Minibinder variants against a TIGR03086 family metal-binding protein

The target is a TIGR03086 family metal-binding protein from an unclassified Amycolatopsis.

Target sequence: MALDRFLLASKGFADHLRAVSPDRWTAPTPCTEWDVRALVNHMTRGNINYVGLLRGATREEFLALRDADALGDDPVGAFAESVRVFAAAFAEDGALDRVVDYPLGKLTGGRALDVRTADSAVHTWDLARALGADDTLDPSLVAWLDEDFDAIYAGLALGPRFFAAPPPGPPGASRQDRLLTRFGRDPR

Starting binder: ESALERQFRKLRRILKALRRMGPGDPAERRRLRRMLRRILRAIVRLMFGDDNDDDDDDDDDDDDELD

The predicted pose of the binder on its target:
């Protein structure tokens, strides 16, 4: 179920978010533009902005808010609320069939939900790496992303790193490590 | 079965019921939608270590929205 996968991916992120100690909010992440706080803000703001797309926001409005603070004084609470609001919006009648103005190309709500789920799973890995934690993603999410990658991203104006030929993998590369290479990460 | 696993099971059942029903019964769709919102709130609260929605009344009420 698409919404089930989103909630599973969000749980993975939440598990690491709850573990962020006070001194780790400024730690770097694999996303060179974001420290931990900025990554958590990106995740929270993204959930809110996707709801905006369902409500008719343009890609210009979406991008204008991309870096706006959504965390305030309670990052954990802000992220939790953003997940609840996203899930409720995408569960509404007609939401999955509605066409939305996603910045990389128009999508149905159903495809937007899958794109958001993929992003949430990959950013779970980014957060885990920033914290030095176990970066193992849920195997069902990894399997789904690996098998459905082309369908999730079909027709979107992705950067070359998403579709570049994978670099030669290290010996014994796991399914997750090969998948992360497709998302432009170095899983070493 | 953990409380969170129980809520995911309820979520899957309600989403399946909504798909099977289609547009036919607006009052029943509204009831299932209210239950869905309750389940989503419970899942999010449990993700963050709040287990006050892990009481036994959810087990007794599993069939009030599904056939």
């Amino acid at each position: 179920m698409a919404l089930d996968r989103f909630l599973l991916a969000s749980k993975g992120f939440a598990d690491h978010l709850r573990a962020v100690s006070p001194d780790r909010w400024t730690a770097p992440t694999p996303c060179t533009e974001w420290d931990v706080r900025a990554l958590v803000n990106h995740m929270t703001r993204g959930n809110i902005n996707y709801v905006g797309l369902l409500r008719g926001a343009t890609r210009e409005e979406f991008l204008a808010l991309r870096d706006a603070d959504a965390l305030g004084d309670d990052p954990v609470g802000a992220f939790a609320e953003s997940v609840r609001v996203f899930a409720a919006a995408f569960a509404e009648d007609g939401a999955l069939d509605r066409v939305v103005d996603y910045p990389l190309g128009k999508l149905t709500g159903g495809r937007a939900l899958d794109v958001r789920t993929a992003d949430s799973a990959v950013h779970t890995w980014d957060l885990a790496r920033a914290l030095g934690a176990d970066d193992t993603l849920d195997p069902s999410l990894v399997a789904w992303l690996d098998e459905d990658f082309d369908a999730i991203y079909a027709g979107l104006a992705l950067g070359p790193r998403f579709f570049a030929a994978p670099p030669p993998g290290p010996p014994g590369a796991s399914r997750q490590d090969r998948l992360l290479t497709r998302f432009g990460r170095d899983p070493r | 079965e953990s409380a969170l696993e129980r809520q995911f099971r309820k979520l899957r059942r309600i989403l399946k019921a909504l798909r099977r029903m289609g547009p036919g019964d607006p009052a029943e769709r509204r009831r299932l939608r209210r239950m869905l919102r309750r389940i989503l709130r419970a899942i999010v609260r449990l993700m963050f270590g709040d287990d006050n929605d892990d009481d036994d009344d959810d087990d007794d009420d599993d069939d009030d929205e599904l056939d």

All structures and effects described here come from computation, not experiment.

1. The binder with Leu4→Phe and Phe48→Ala is predicted to outbind the starting design. In the binder's first helix, Phe4 lies against target Lys11, as leucine did. In the second helix, Ala48 gives up the ring's packing on target Ala14, Arg18, Val76, Phe79 and Ala80, while binder Met47 gains target Ala14 and Val83. The smaller neighbor may let Met47 settle in, though neither mutation is isolated. This variant becomes the running best.

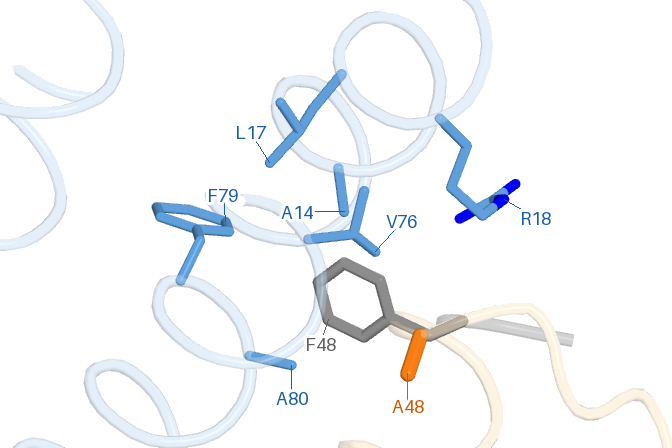
Phe48→Ala near target Ala14, Arg18, Val76, Phe79 and Ala80, with the old side chain gray, the new one orange and target residues blue. These views use one predicted model apiece and draw its polar contacts as dashes; the text goes by what most predictions agree on, which may be fewer bonds.

2. Phe4→Asp and Met47→Glu: predicted binding deteriorates sharply versus the running best. The variant has no reliable docked position. Phe4 had covered target Lys11, and Met47 had rested on target Ser10, Lys11, Ala14 and Val83. Carboxylates probably suit these packing roles poorly, even beside a lysine, because burying a charge is costly. Both mutations are dropped.

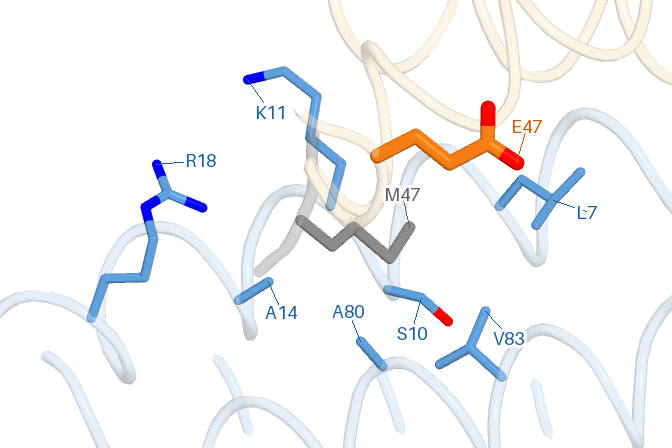
Met47→Glu, laid onto the earlier design's pose, near target Ser10, Lys11, Ala14 and Val83.

3. Of the running best and the Phe4→Leu, Leu11→Ser variant, the better predicted binder is the running best, by far. No convincing complex emerges. Leucine at position 4 was compatible with docking in the starting design, so suspicion falls on binder Ser11, which is small and polar where leucine packed against target Leu7. Neither mutation is kept.

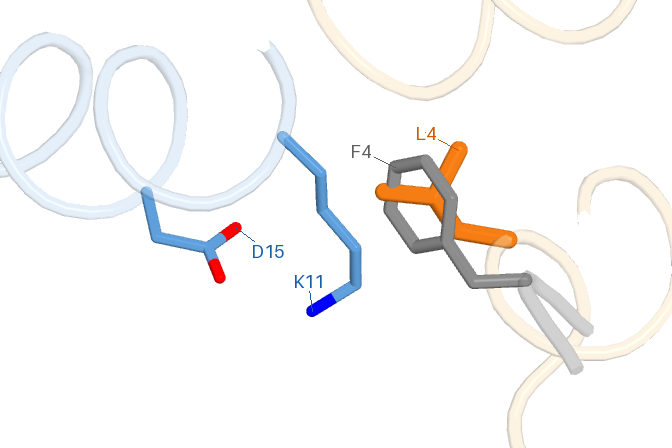
Phe4→Leu beside target Lys11 and Asp15.

4. With Arg33→Lys and Ala48→Ile, predicted binding holds. Binder Lys33 keeps the salt bridge to target Asp93, in a loop, but loses arginine's hydrogen bond to the backbone of target Ala91. Ile48 reaches target Gly77, and binder Met47 adds target Ala80. Either these changes matter little or they offset each other. The running best stays.

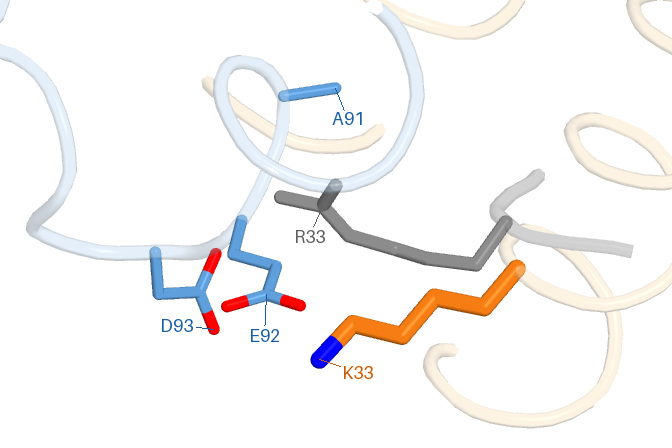
Arg33→Lys beside target Ala91, Glu92 and Asp93.

5. For Arg12→His with Arg33→Gln, the predicted effect on binding is unfavorable. Binder His12 makes a hydrogen bond to target Asp4 in place of a salt bridge. Gln33 only grazes target Asp93, losing both that salt bridge and the bond to target Ala91. Removing positive charge opposite two aspartates plausibly explains the decline, and the variant is set aside.

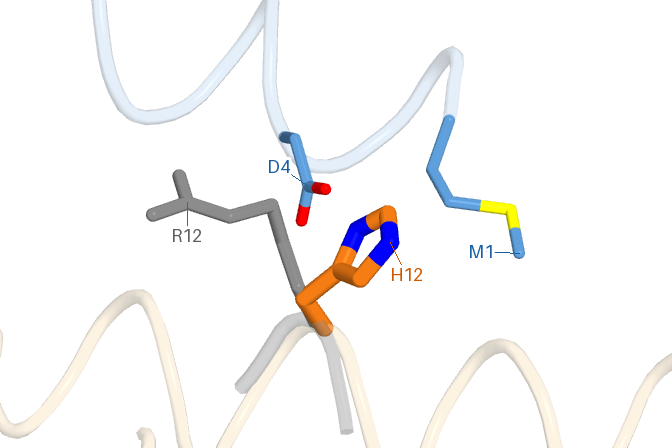
Arg12→His beside target Met1 and Asp4.

6. The binder with Arg29→Pro and Leu36→Arg is predicted to underperform the running best. Pro29 loses the salt bridge to target Asp93 and, lacking a backbone NH, may disturb the binder's second helix. Arg36 now packs against target Ala91 and bonds to its backbone, but binder Arg33 loses that same bond, so it is transferred rather than added. Both mutations are discarded.

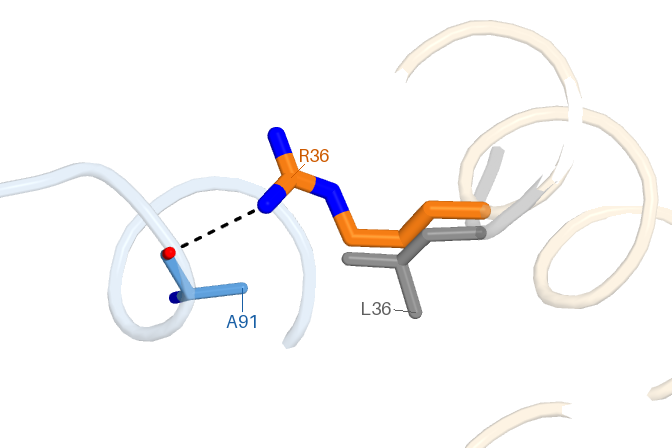
Leu36→Arg beside target Ala91.

7. Leu15→Asn and Gly49→Met: predicted binding falls far below the running best. Binder Leu15 packed on target Leu3, whereas Asn15 touches target Met1 and hydrogen-bonds to target Asp4, and binder Arg12 loses its salt bridge to that aspartate. Trading a nonpolar contact and an ion pair for this bond may be costly. Met49, in the loop after the second helix, only brushes target Arg18, as glycine did. The running best is unchanged.

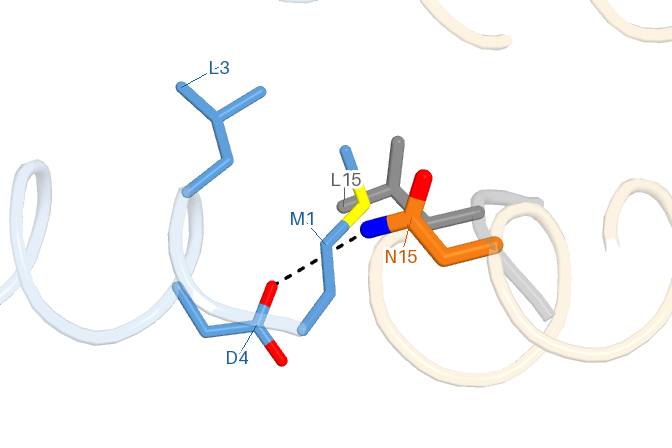
Leu15→Asn near target Met1, Leu3 and Asp4.

8. Between the running best and the Leu11→Phe, Leu40→Ile variant, the prediction favors the variant. Binder Phe11 spreads across target Leu3, Asp4 and Leu7, where leucine packed only on Leu7. Ile40 keeps target Ala87 and exchanges Ala88 for Arg84, while binder Val44 gains target Val83. Binder Phe8 shifts off target Leu7 and onto Asp4. Broader nonpolar coverage of both target helices is a reasonable explanation, though the two contributions cannot be separated. This variant becomes the running best.

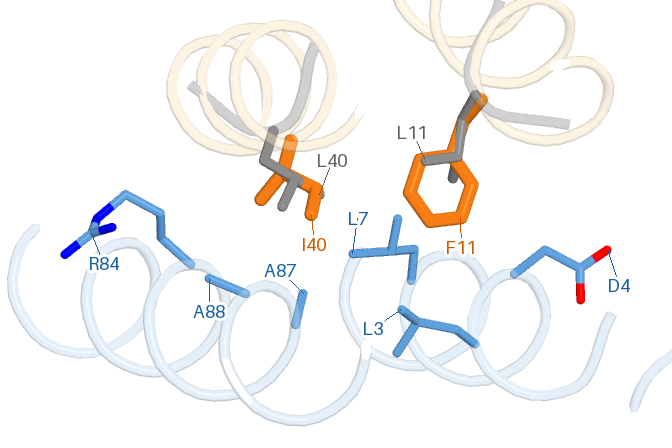
Leu11→Phe and Leu40→Ile with target Leu3, Asp4, Leu7, Arg84, Ala87 and Ala88.

9. Under Met47→Leu and Asp57→Ala, modelled binding stays about level. Binder Leu47 loses target Leu7 and Ser10 but retains Lys11, Ala14, Val83 and the backbone hydrogen bond to Arg18, so a shorter hydrophobic side chain appears sufficient. Position 57, in the binder's acidic tail, makes no lasting contact in either form. Neither mutation is carried forward.

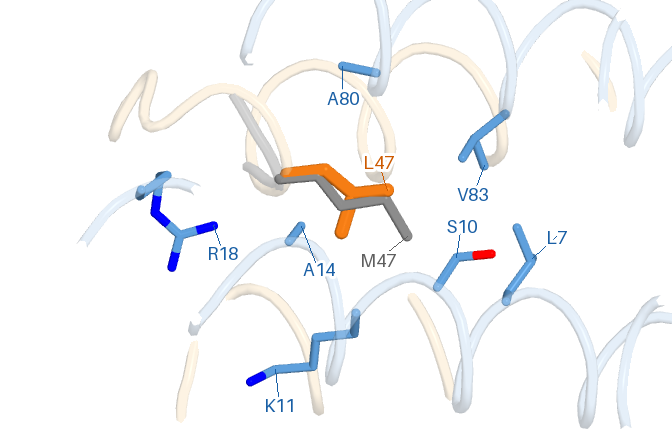
Met47→Leu among target Leu7, Ser10, Lys11, Ala14, Arg18 and Val83.

10. The computed effect of Phe8→Leu with Leu46→Asn on binding is neutral. Binder Leu8 keeps target Asp4 and moves from target Leu8 to Leu7, which binder Ile43 also reaches. Asn46 hydrogen-bonds to target Lys11, where leucine only skimmed target Arg18, while binder Arg33 loses packing on target Glu92 and Asp93. The new bond brings no net gain, and the running best remains.

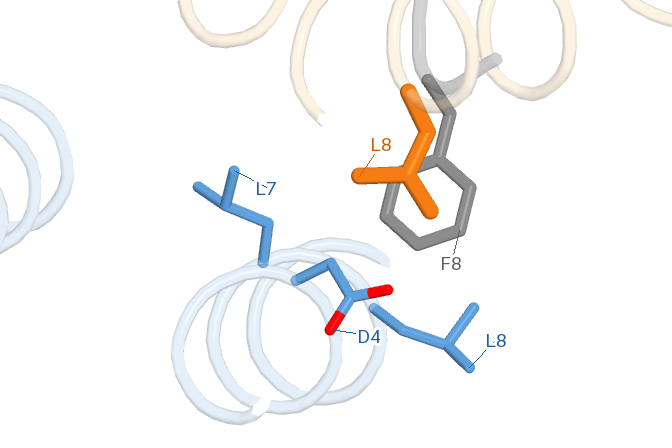
Phe8→Leu beside target Asp4, Leu7 and Leu8.

11. The binder with Arg33→Ser and Val44→Ile is expected to bind less well than the running best. Ile44 covers the same target residues as valine: Ala80, Val83 and Arg84. Binder Ser33, short and uncharged, loses all of arginine's contacts with target Ala91, Glu92 and Asp93. That loss is the likelier cause, consistent with the Gln33 variant. The pair is dropped.

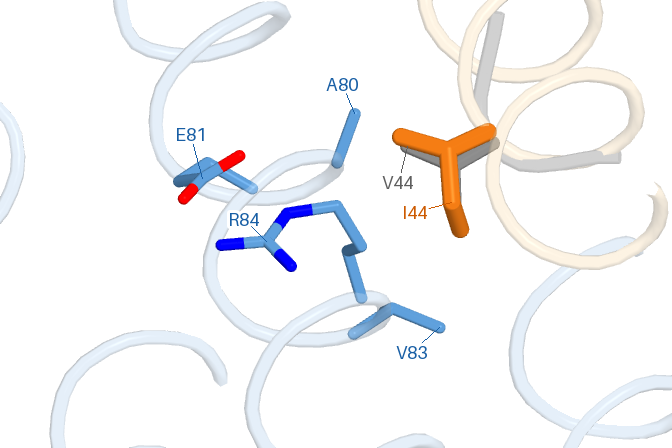
Val44→Ile against target Ala80, Val83 and Arg84.

12. Phe8→Leu and Glu28→Lys: predicted binding holds steady versus the running best. Binder Leu8 again packs on target Asp4 and Leu7, and binder Ile43 gains target Leu7 as Met47 loses it. Position 28 has no stable target contact with either charge. This repeat suggests that binder position 8 does not need an aromatic ring. The running best stays.

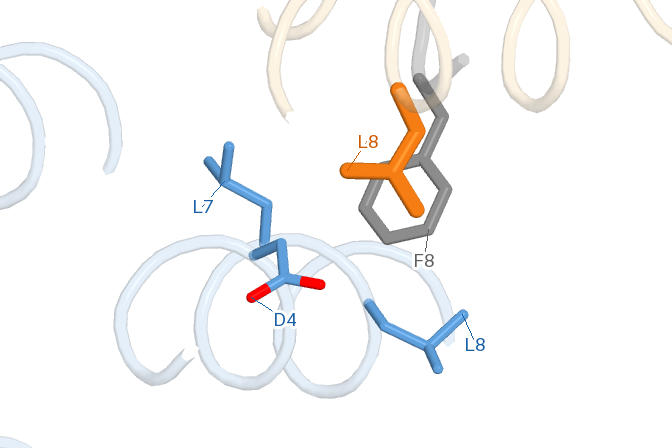
Phe8→Leu near target Asp4, Leu7 and Leu8.

13. Of the running best and the Ile40→Glu, Met47→Phe variant, the running best is predicted to bind much better. Binder Glu40 keeps target Ala87 but loses the packing on Arg84 and forms no salt bridge with it. Phe47 retains most of methionine's contacts, swapping target Leu7 for Ala80. Binder Phe11 also loses target Asp4, and Val44 loses target Val83. A charge on the nonpolar face or crowding by the ring could be responsible. Neither mutation is kept.

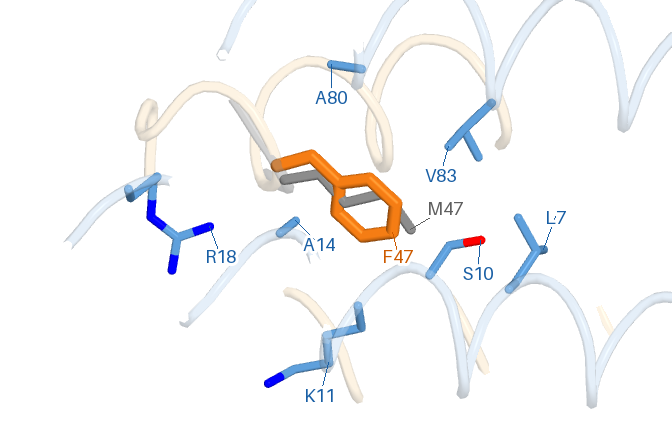
Met47→Phe among target Leu7, Ser10, Lys11, Ala14, Ala80 and Val83.

14. With Leu15→Met and Met47→Lys, predicted binding worsens greatly, and no dependable binding arrangement is found. Binder Leu15 had only light contact with target Met1, Leu3 and Asp4, and methionine is a mild replacement. Lys47 is the more likely cause, since it would bring positive charge onto target Ala14 and Val83, close to Lys11 and Arg18. The variant is discarded.

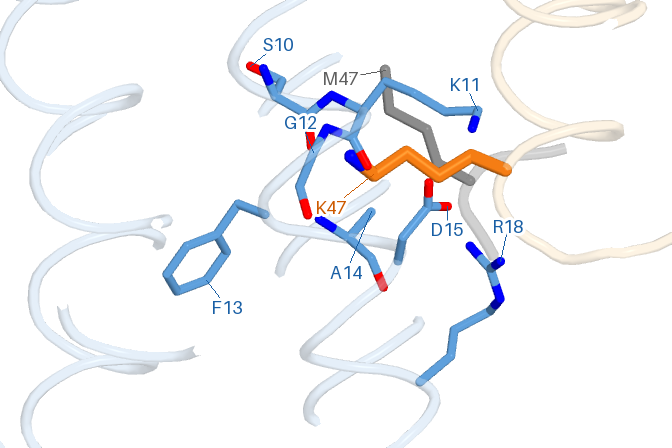
Met47→Lys, laid onto the earlier design's pose, near target Ser10, Lys11, Ala14 and Arg18.

15. For Arg41→Met with Met47→Phe, the prediction is neutral. Binder Met41 packs on target Arg84, which arginine scarcely reached. Phe47 keeps methionine's contacts except target Leu7, and binder Leu46 adds a backbone hydrogen bond to target Arg18. The ring is tolerated here, which points to Glu40 as the main liability in variant 13. The running best is retained.

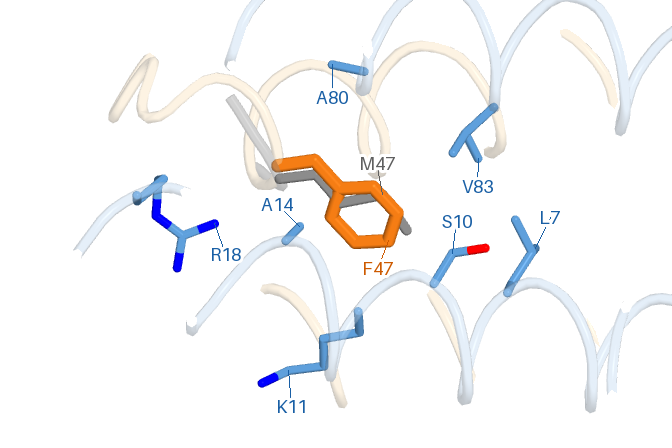
Met47→Phe beside target Ser10, Lys11, Ala14, Arg18 and Val83.

16. The binder with Arg33→Lys and Met47→Leu is predicted to match the running best. Binder Lys33 preserves only the salt bridge to target Asp93. Leu47 keeps target Lys11, Ala14, Val83 and the backbone bond to Arg18, and binder Ile43 picks up the vacated target Leu7. Positive charge at 33 and hydrophobicity at 47 seem to matter more than the exact residues. Neither mutation is adopted.

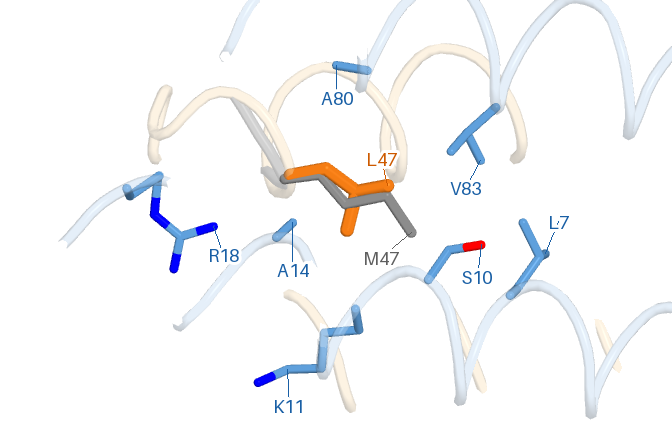
Met47→Leu near target Leu7, Ser10, Lys11, Ala14, Arg18 and Val83.

The overall best is variant 8, carrying Leu4→Phe, Leu11→Phe, Leu40→Ile and Phe48→Ala. It is predicted to bind far better than the starting design, with a confidently modelled interface.

Final binder: ESAFERQFRKFRRILKALRRMGPGDPAERRRLRRMLRRIIRAIVRLMAGDDNDDDDDDDDDDDDELD

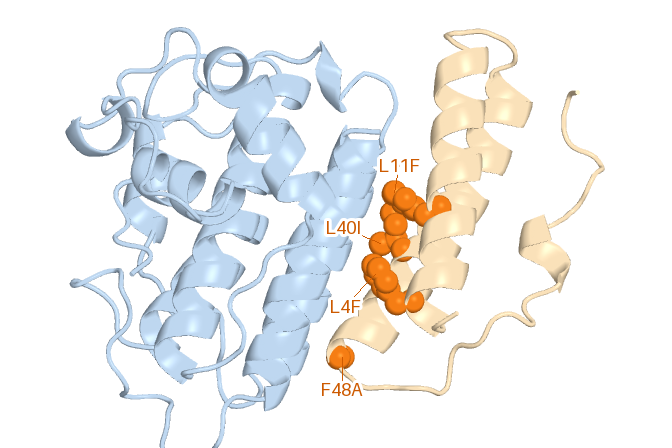
The whole final complex, with the target pale blue, the binder pale orange and side chains that differ from the start as orange spheres.

The predictions favor a nonpolar binder face laid across two target helices. Phenylalanines at binder positions 4, 8 and 11 cover target Leu3, Asp4, Leu7, Leu8 and Lys11, with leucine also acceptable at 8. Binder Ile40 and Val44 cover target Ala80, Val83, Arg84 and Ala87. Binder position 47 spans the two helices and accepts methionine, leucine or phenylalanine, while 48 needs no large ring.

At the edges, the predictions favor positive charge: binder Arg12 opposite target Asp4, and binder Arg29 plus arginine or lysine at 33 opposite target Asp93. Although mutations were only tested in pairs, the patterns to avoid appear to be charge at binder positions 40 and 47, small polar residues at 11 and 15, proline at 29, and loss of the salt bridges to those two aspartates.